# Fitting a nanobody to the helices of an Xre-like antitoxin

The target is an antitoxin Xre-like helix-turn-helix domain-containing protein from Salinibacter sp., and the site is a mostly helical surface where leucines and alanines lie among arginines and glutamates. A binder has to cover the nonpolar patches without stranding the neighboring charges away from water or a partner. All structures here are predicted, and each outcome is calculated from the modelled interface rather than measured.

Target sequence: MANWDDATANVKIRQGISVALVVRLQELLGLTGAQAARLIGRSRSTYSRHRNQDKELDVPEAERAVRYARLLALAAETL

Starting nanobody (VHH): QVQLVESGGGVVQAGGSLRLSCAASGSISSGAIMAWYRQAPGNVRRLVAAINSALGLINYEDSVRGRFTISRDNAENTVSLQMNSLKPEDTAIYYCNVFDLRRVLSGGGDSWGQGTQVTVSS

A model of the two together, with the target as the first chain:
């Protein structure tokens, strides 16, 4: 099962999620820099700068990334 | 953590073929991304191919596209890499990887095998 509960996701968002996770998804899914930046609601230049600095996602960025991951997991369960 | 064991590496002439296999010793979510990476001498480890079989998502590094095919057998809990038209620049240690986003977000890491050597002689 690819599901995980809301409590776990909320704890991780509040603890901080590294931009390195987004970089890893970009690599694995074959996304462009622009596509990866859209996963977290940022411009490509902002994403590139944060990647180089190993910054943590802010709360809105983390929520967006987690929402995308949940949609992928839900689609996997339905297909 | 899932333990991963690669097999199928070896020495082959340029133009030849090899099939790598990676067996997992634990439960892997259908939503996990399974991948092959490679590391040539003196270089960083780089993605070769990745698959999320539940969504039918497959990504290949440009230099192997059309020559390599990644596949996953959910019943056997394995991922394979068919490598055709091999070139000397494909020489590397090939690593199996499982990236399970749920496990990573829970504080775990992704899983890696110990690697299998592929050598392509000209």
């Amino acid at each position: 099962m690819a599901n995980w509960d809301d409590a776990t996701a909320n704890v991780k968002i509040r603890q901080g999620i590294s931009v390195a996770l987004v970089v890893r998804l970009q690599e694995l899914l074959g996304l462009t820099g622009a596509q990866a930046a859209r996963l977290i609601g940022r411009s490509r230049s902002t994403y590139s700068r944060h990647r180089n600095q190993d910054k943590e996602l802010d709360v809105p960025e983390a929520e967006r990334a987690v929402r995308y991951a949940r949609l992928l997991a839900l689609a996997a369960e339905t297909l | 953590q899932v333990q991963l064991v690669e097999s199928g590496g070896g020495v082959v002439q340029a133009g030849g073929s090899l099939r790598l296999s990676c067996a997992a010793s634990g439960s892997i979510s259908s939503g996990a991304i399974m991948a092959w990476y490679r590391q040539a001498p003196g270089n960083v480890r780089r993605l070769v191919a990745a698959i999320n079989s539940a969504l039918g998502l497959i990504n290949y590094e440009d230099s192997v596209r059309g020559r390599f095919t990644i596949s996953r057998d959910n019943a056997e809990n394995t991922v394979s890499l068919q490598m055709n038209s091999l070139k000397p620049e494909d020489t590397a240690i090939y690593y199996c990887n499982v990236f399970d986003l749920r496990r990573v977000l829970s504080g775990g890491g992704d899983s890696w095998g110990q690697g299998t050597q592929v050598t392509v002689s000209s």

Numbering runs sequentially along each chain and follows no antibody convention. Each candidate is compared with the parent sequence, meaning the best design up to that point.

In the starting model, the nanobody's Ile33, Tyr37, Leu47, Ala50 and Phe99 gather around target Leu28. Its Tyr37, Asn97 and Asp110 make polar contacts with target Arg24, while Ala54, Leu55 and Leu101 reach the helical stretch from target Ala69 to Ala76.

## 1. Leucine 55 to glutamine and phenylalanine 99 to isoleucine

Mutating leucine 55 to glutamine in CDR2 and phenylalanine 99 to isoleucine in CDR3 is predicted to weaken binding. In the parent, Leu55 rests against target Leu72 and Ala75, and Phe99 spans target Leu21, Arg24, Leu25 and Leu28. The candidate cannot be placed reliably on the target. Either the polar amide or the loss of the ring could be responsible, and this pair does not separate them.

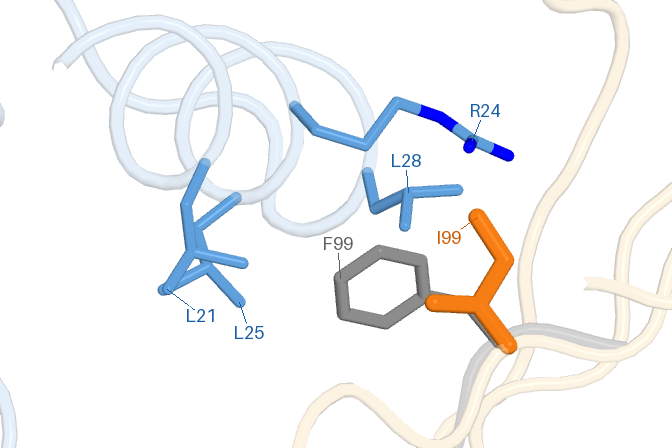
Phenylalanine 99 to isoleucine, overlaid on the parent's pose, with the old side chain gray, the new one orange, and target Leu21, Arg24, Leu25 and Leu28 blue. Throughout, dashed lines are the polar contacts of just the one model drawn; only those that persist from model to model count as bonds in the text.

## 2. Phenylalanine 99 to leucine

With phenylalanine 99 mutated to leucine, the candidate scores level with the parent, which is retained. Of the ring's partners on the target, leucine keeps only Leu28. The binder also loses some contact with target Leu21 and Leu29, while its Leu101 picks up target Leu72. An aromatic ring therefore seems dispensable in this background.

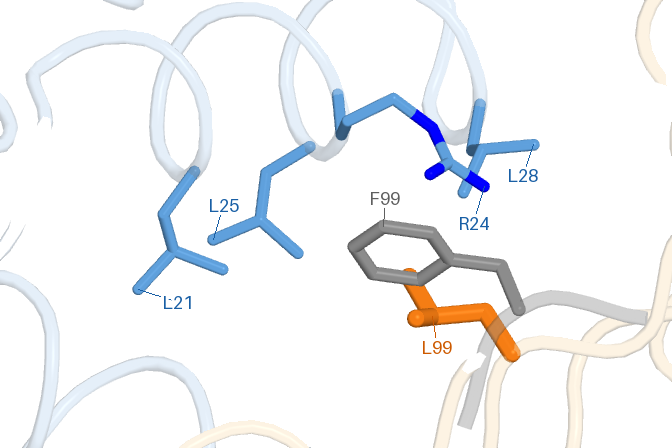
Phenylalanine 99 to leucine, beside target Leu21, Arg24, Leu25 and Leu28.

## 3. Asparagine 97 to aspartate

Changing asparagine 97 to aspartate in CDR3 is predicted to destabilize the complex. Asn97 hydrogen-bonds to target Arg24, so a carboxylate might seem a natural replacement, yet the model settles on no dependable arrangement. Arg24 already pairs with binder Asp110, and a second negative charge may cost more to desolvate than it returns.

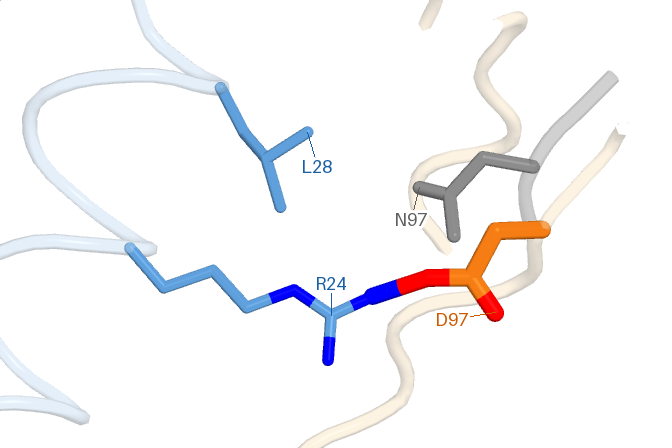
Asparagine 97 to aspartate, with target Arg24 and Leu28.

## 4. Serine 29 to leucine

Serine 29 to leucine, in CDR1, leaves predicted binding essentially unchanged and is not kept. The serine only grazes target Met1, and the leucine finds no consistent partner. A nonpolar side chain offers little without a surface to bury it against.

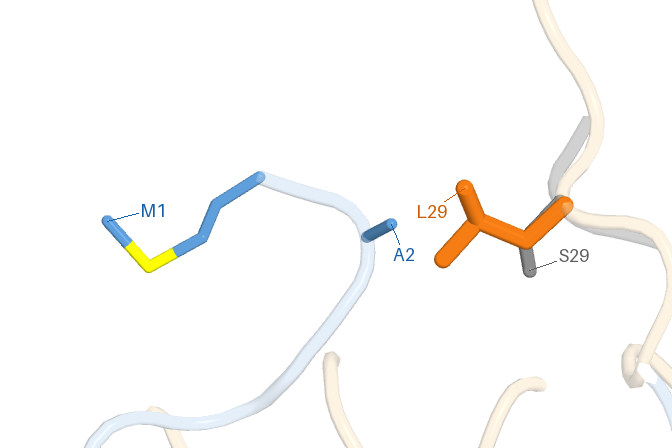
Serine 29 to leucine, near target Met1 and Ala2.

## 5. Serine 29 to isoleucine

The mutation of serine 29 to isoleucine scores about the same as the parent, so serine stays. The faint contact with target Met1 again gives way to nothing persistent. Both substitutions suggest that this position lies outside the working interface.

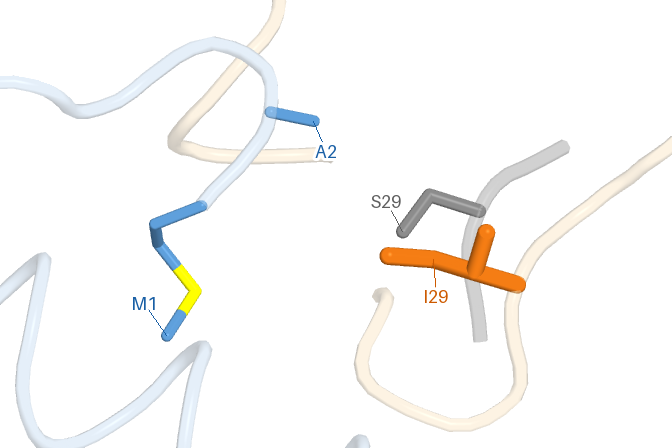
Serine 29 to isoleucine, near target Met1 and Ala2.

## 6. Glycine 31 to tyrosine

Mutating glycine 31 to tyrosine in CDR1 is predicted to strengthen binding greatly, and this candidate becomes the parent sequence. Glycine merely brushes target Ala76, whereas tyrosine lies against target Ala73 and Glu77. Alanine leaves a helix face low and accessible, so the ring probably covers surface that was going unused.

The neighbors adjust as well. Binder Leu101 gains target Leu72 and Ala73, Leu57 takes over target Leu29 from Ile33 and Asn59, and Asn59 leaves target Gly30.

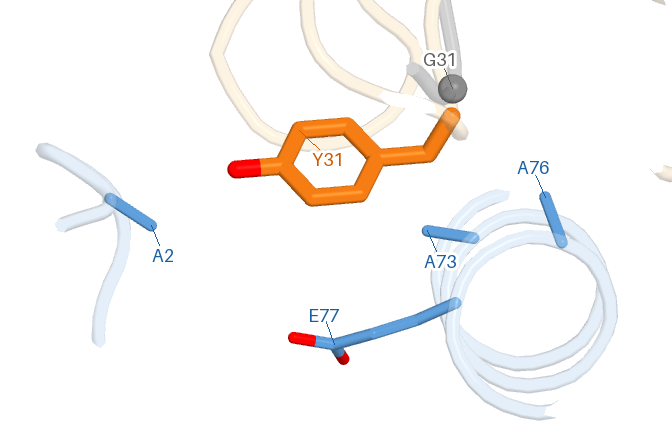
Glycine 31 to tyrosine, with target Ala2, Ala73, Ala76 and Glu77.

## 7. Phenylalanine 99 to isoleucine

On its own, phenylalanine 99 to isoleucine scores far below the new parent. Phe99 here contacts target Arg24, Leu25 and Leu28, and with isoleucine the binding mode becomes uncertain. Leucine, of the same size, was tolerated in the earlier background, so the trouble may be isoleucine's branching next to the backbone. This mutation could account for the first candidate's result, leaving the effect of Gln55 unknown.

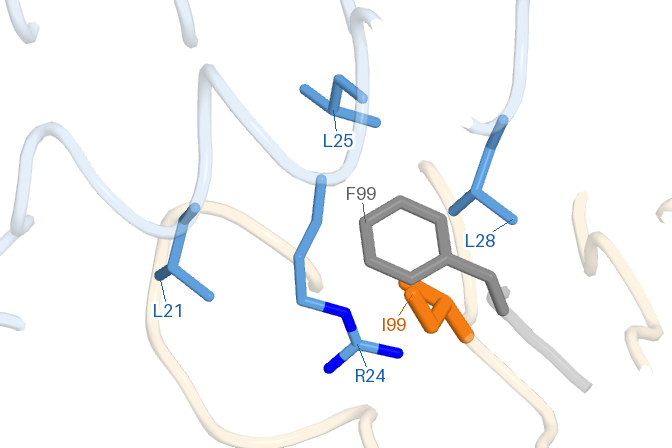
Phenylalanine 99 to isoleucine, beside target Leu21, Arg24, Leu25 and Leu28.

## 8. Leucine 105 to aspartate

Leucine 105 to aspartate, in CDR3, is predicted to stabilize the complex and is carried forward. Leucine touches target Trp4, Ile17 and Val66, while aspartate forms a salt bridge with target Arg70. Binder Val104 now meets target Val66 and Ala69, and Arg102 reaches target Ala73. The ion pair plausibly seats the loop along this helix, with its neighbors supplying the nonpolar contact.

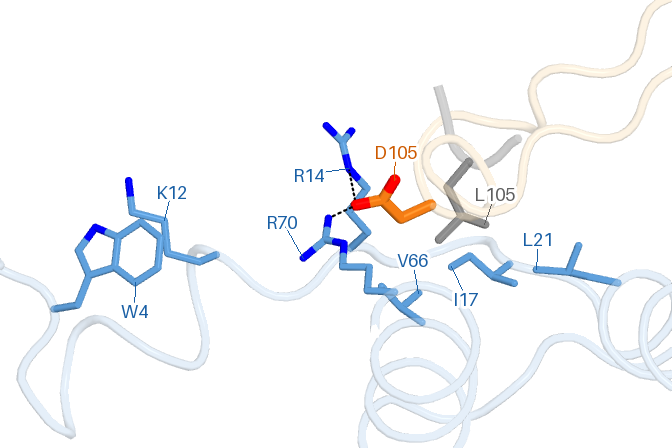
Leucine 105 to aspartate, among target Trp4, Lys12, Arg14, Ile17, Leu21, Val66 and Arg70.

## 9. Alanine 50 to phenylalanine

A large loss in predicted binding follows the mutation of alanine 50 to phenylalanine in CDR2. The alanine methyl sits directly against target Leu28, and the candidate yields no trustworthy complex. Other binder side chains already surround that leucine, so there is probably no room for a ring.

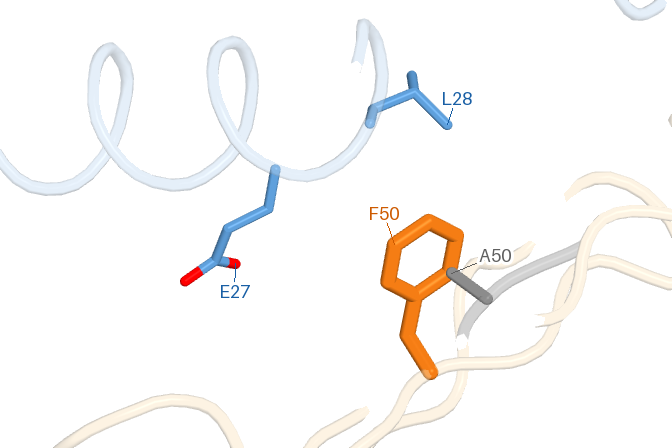
Alanine 50 to phenylalanine, next to target Glu27 and Leu28.

## 10. Alanine 54 to leucine

Alanine 54 to leucine, also in CDR2, scores well below the parent. Both side chains contact target Ala76, so the extra bulk reaches nothing new. Binder Ser30 loses its hydrogen bond to the backbone of Ala76, and Tyr37 loses its side-chain packing with target Glu27. Crowding is possible, but these modest changes do not explain so large a drop.

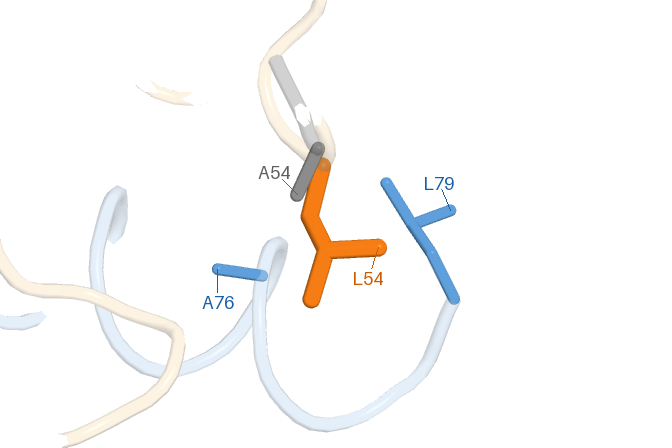
Alanine 54 to leucine, with target Ala76 and Leu79.

## 11. Phenylalanine 99 to proline

Replacing phenylalanine 99 with proline is predicted to destabilize the complex severely. Proline keeps target Leu28 but gives up Arg24 and Leu25, and the nanobody shifts. Binder Tyr31 moves from target Ala73 and Glu77 to Ala75, and Ser29 replaces Ser30 in bonding to the backbone of Ala76. Leucine also kept only Leu28 without penalty, so proline's constraint on the backbone is a likelier cause than the missing local contacts.

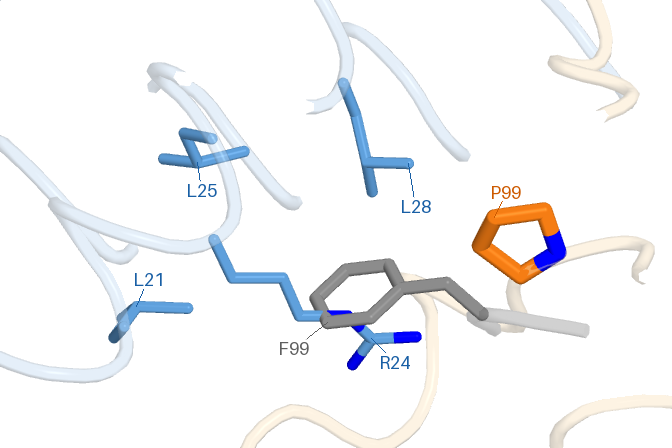
Phenylalanine 99 to proline, beside target Leu21, Arg24, Leu25 and Leu28.

## 12. Leucine 101 to phenylalanine

Leucine 101 to phenylalanine, in CDR3, is predicted to weaken binding substantially. Leucine fits against target Ala69, Leu72 and Ala73, and the ring misses Ala69. Binder Arg102 loses target Ala73 and its salt bridge to Glu77, and the Ser30 hydrogen bond disappears, although Asp105 gains contact with target Lys12. The ring appears to displace the loop from the helix.

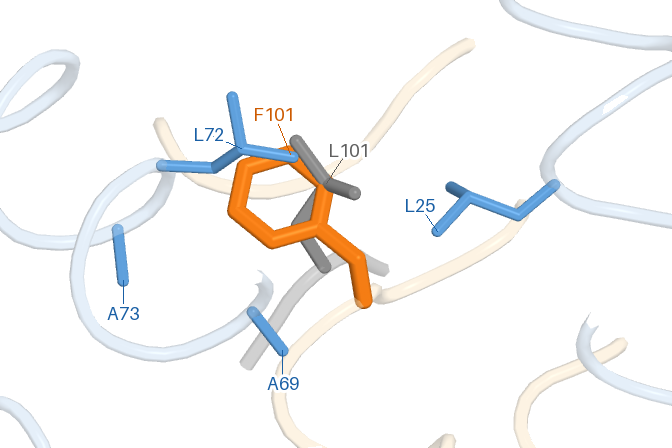
Leucine 101 to phenylalanine, with target Leu25, Ala69, Leu72 and Ala73.

## 13. Alanine 50 to tryptophan and aspartate 105 to tyrosine

Together, alanine 50 to tryptophan and aspartate 105 to tyrosine put the candidate far below the parent. No reliable placement emerges. Tryptophan brings bulk where Ala50 meets target Leu28, and tyrosine removes the charge that pairs with target Arg70. The phenylalanine result makes position 50 a suspect, but neither mutation is isolated here.

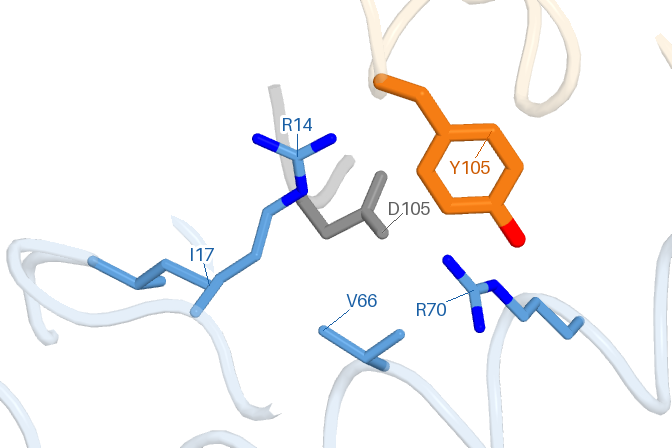
Aspartate 105 to tyrosine, overlaid on the parent's pose, with target Arg14, Ile17, Val66 and Arg70.

## 14. Leucine 101 to alanine

Trimming leucine 101 to alanine is expected to destabilize the complex sharply. The prediction no longer fixes the nanobody in place, and a methyl group presumably cannot span target Ala69, Leu72 and Ala73. With a larger residue also disfavored, this position seems to need a close match in size and shape.

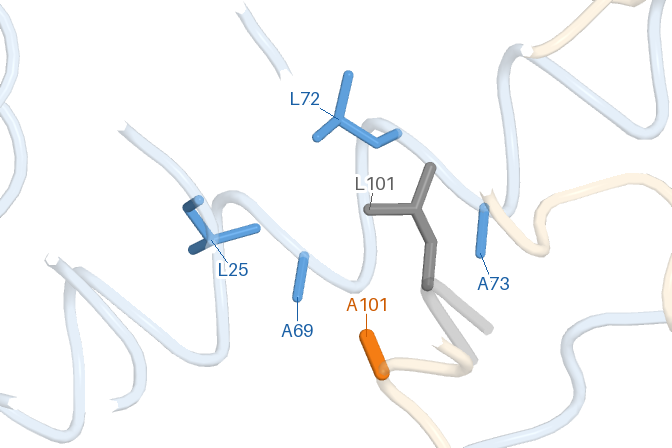
Leucine 101 to alanine, with target Leu25, Ala69, Leu72 and Ala73.

## 15. Serine 106 to aspartate and glycine 108 to serine

The CDR3 mutations serine 106 to aspartate and glycine 108 to serine score above the parent, and both pass into the new parent sequence. Neither position holds a lasting target contact before or after. Framework Trp112 gains target Arg24, while Phe99 leaves target Leu25, Tyr37 packs less with target Glu27, and Ser30 loses its bond to target Ala76.

These contacts do not explain the gain. A less flexible loop or longer-range electrostatics could contribute, and neither mutation can take the credit alone.

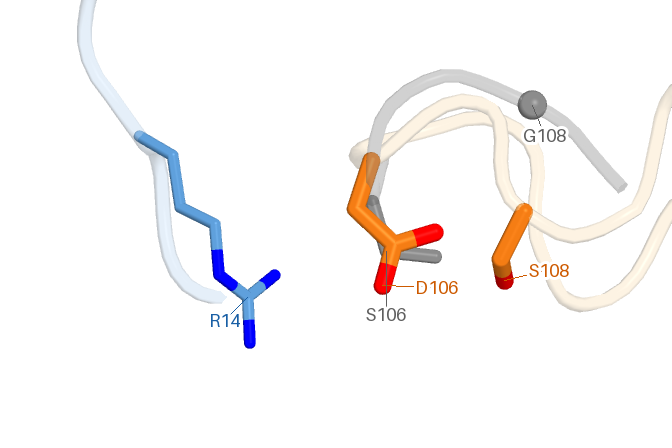
Serine 106 to aspartate and glycine 108 to serine, with target Arg14.

## 16. Leucine 55 to arginine and leucine 101 to isoleucine

Combining leucine 55 to arginine with leucine 101 to isoleucine is predicted to weaken binding greatly. Leu55 covers target Ala75 and Ala76, whereas arginine only skims target Leu79. Ile101 holds target Ala69 but loses Leu72 and Ala73. Binder Arg102 lets go of target Ala73 and Glu77, and Val104 of Ala69.

New contacts from binder Ile33 to target Leu29 and from Phe99 to Leu21 evidently do not compensate. Both mutations uncover the same helix, so the loss cannot be assigned to just one.

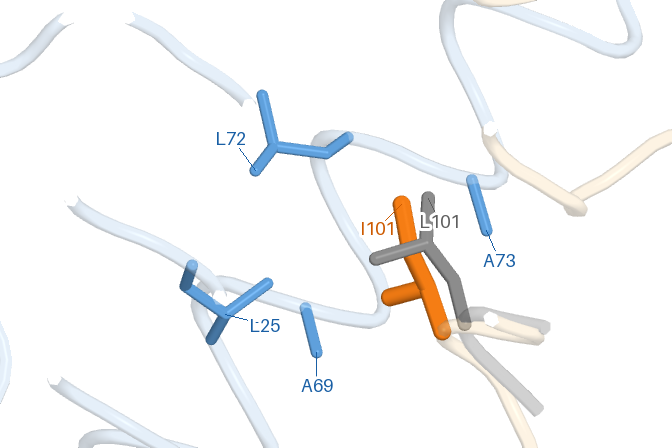
Leucine 101 to isoleucine, with target Leu25, Ala69, Leu72 and Ala73.

## 17. Valine 104 to leucine

Valine 104 to leucine, in CDR3, scores below the parent and is dropped. Both residues touch target Leu21 and Ala69, but leucine trades Val66 for Leu25. The shorter valine may simply fit better against the helix, though this exchange gives only a partial explanation.

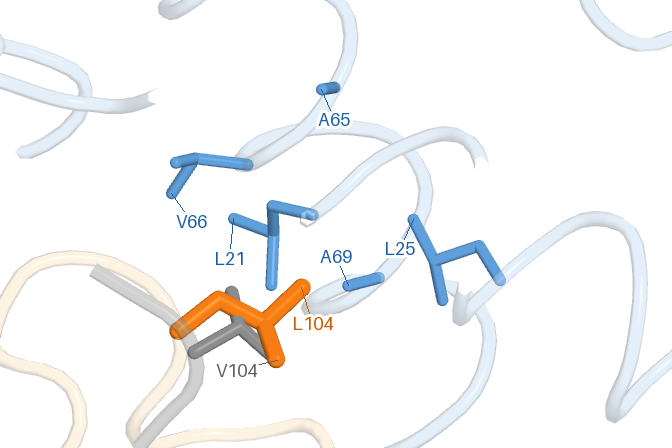
Valine 104 to leucine, among target Leu21, Leu25, Ala65, Val66 and Ala69.

## What the predictions favor at this site

The best design is candidate 15, which carries glycine 31 to tyrosine, leucine 105 to aspartate, serine 106 to aspartate and glycine 108 to serine. It scores far above the starting nanobody, and its interface is modelled with confidence.

Final sequence: QVQLVESGGGVVQAGGSLRLSCAASGSISSYAIMAWYRQAPGNVRRLVAAINSALGLINYEDSVRGRFTISRDNAENTVSLQMNSLKPEDTAIYYCNVFDLRRVDDGSGDSWGQGTQVTVSS

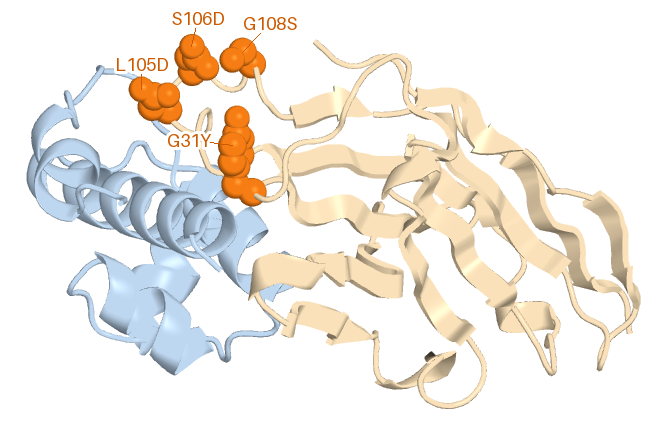
The final complex, with the target pale blue, the binder pale orange and the side chains that differ from the start as orange spheres.

Around target Leu28, the predictions favor a close nonpolar fit from binder Ile33, Tyr37, a small Ala50 and Phe99, for which leucine was an even exchange early on. Target Arg24 is met by neutral hydrogen bonds from Tyr37 and Asn97, a salt bridge from Asp110 and the ring of Trp112. Target Glu27 takes hydrogen bonds from Tyr37 and Asn59.

Along the helix from target Val66 to Glu77, the favored binder residues are tyrosine at 31, alanine at 54, leucine at 101 and valine at 104, with Leu55 covering the target's Ala75 and Ala76. Opposite charges flank this patch, binder Asp105 pairing with target Arg70 and Arg102 with Glu77. Asp106 and Ser108 are favored as a pair, without direct contacts.

The models argue against added bulk at binder positions 50, 54 and 104, isoleucine or proline at 99, aspartate at 97, and either a ring or a lone methyl at 101. Larger nonpolar side chains at 29 bring no predicted benefit. Extra size is favored where open target surface lies within reach, as at 31, and extra charge where it finds an available partner, as at 105.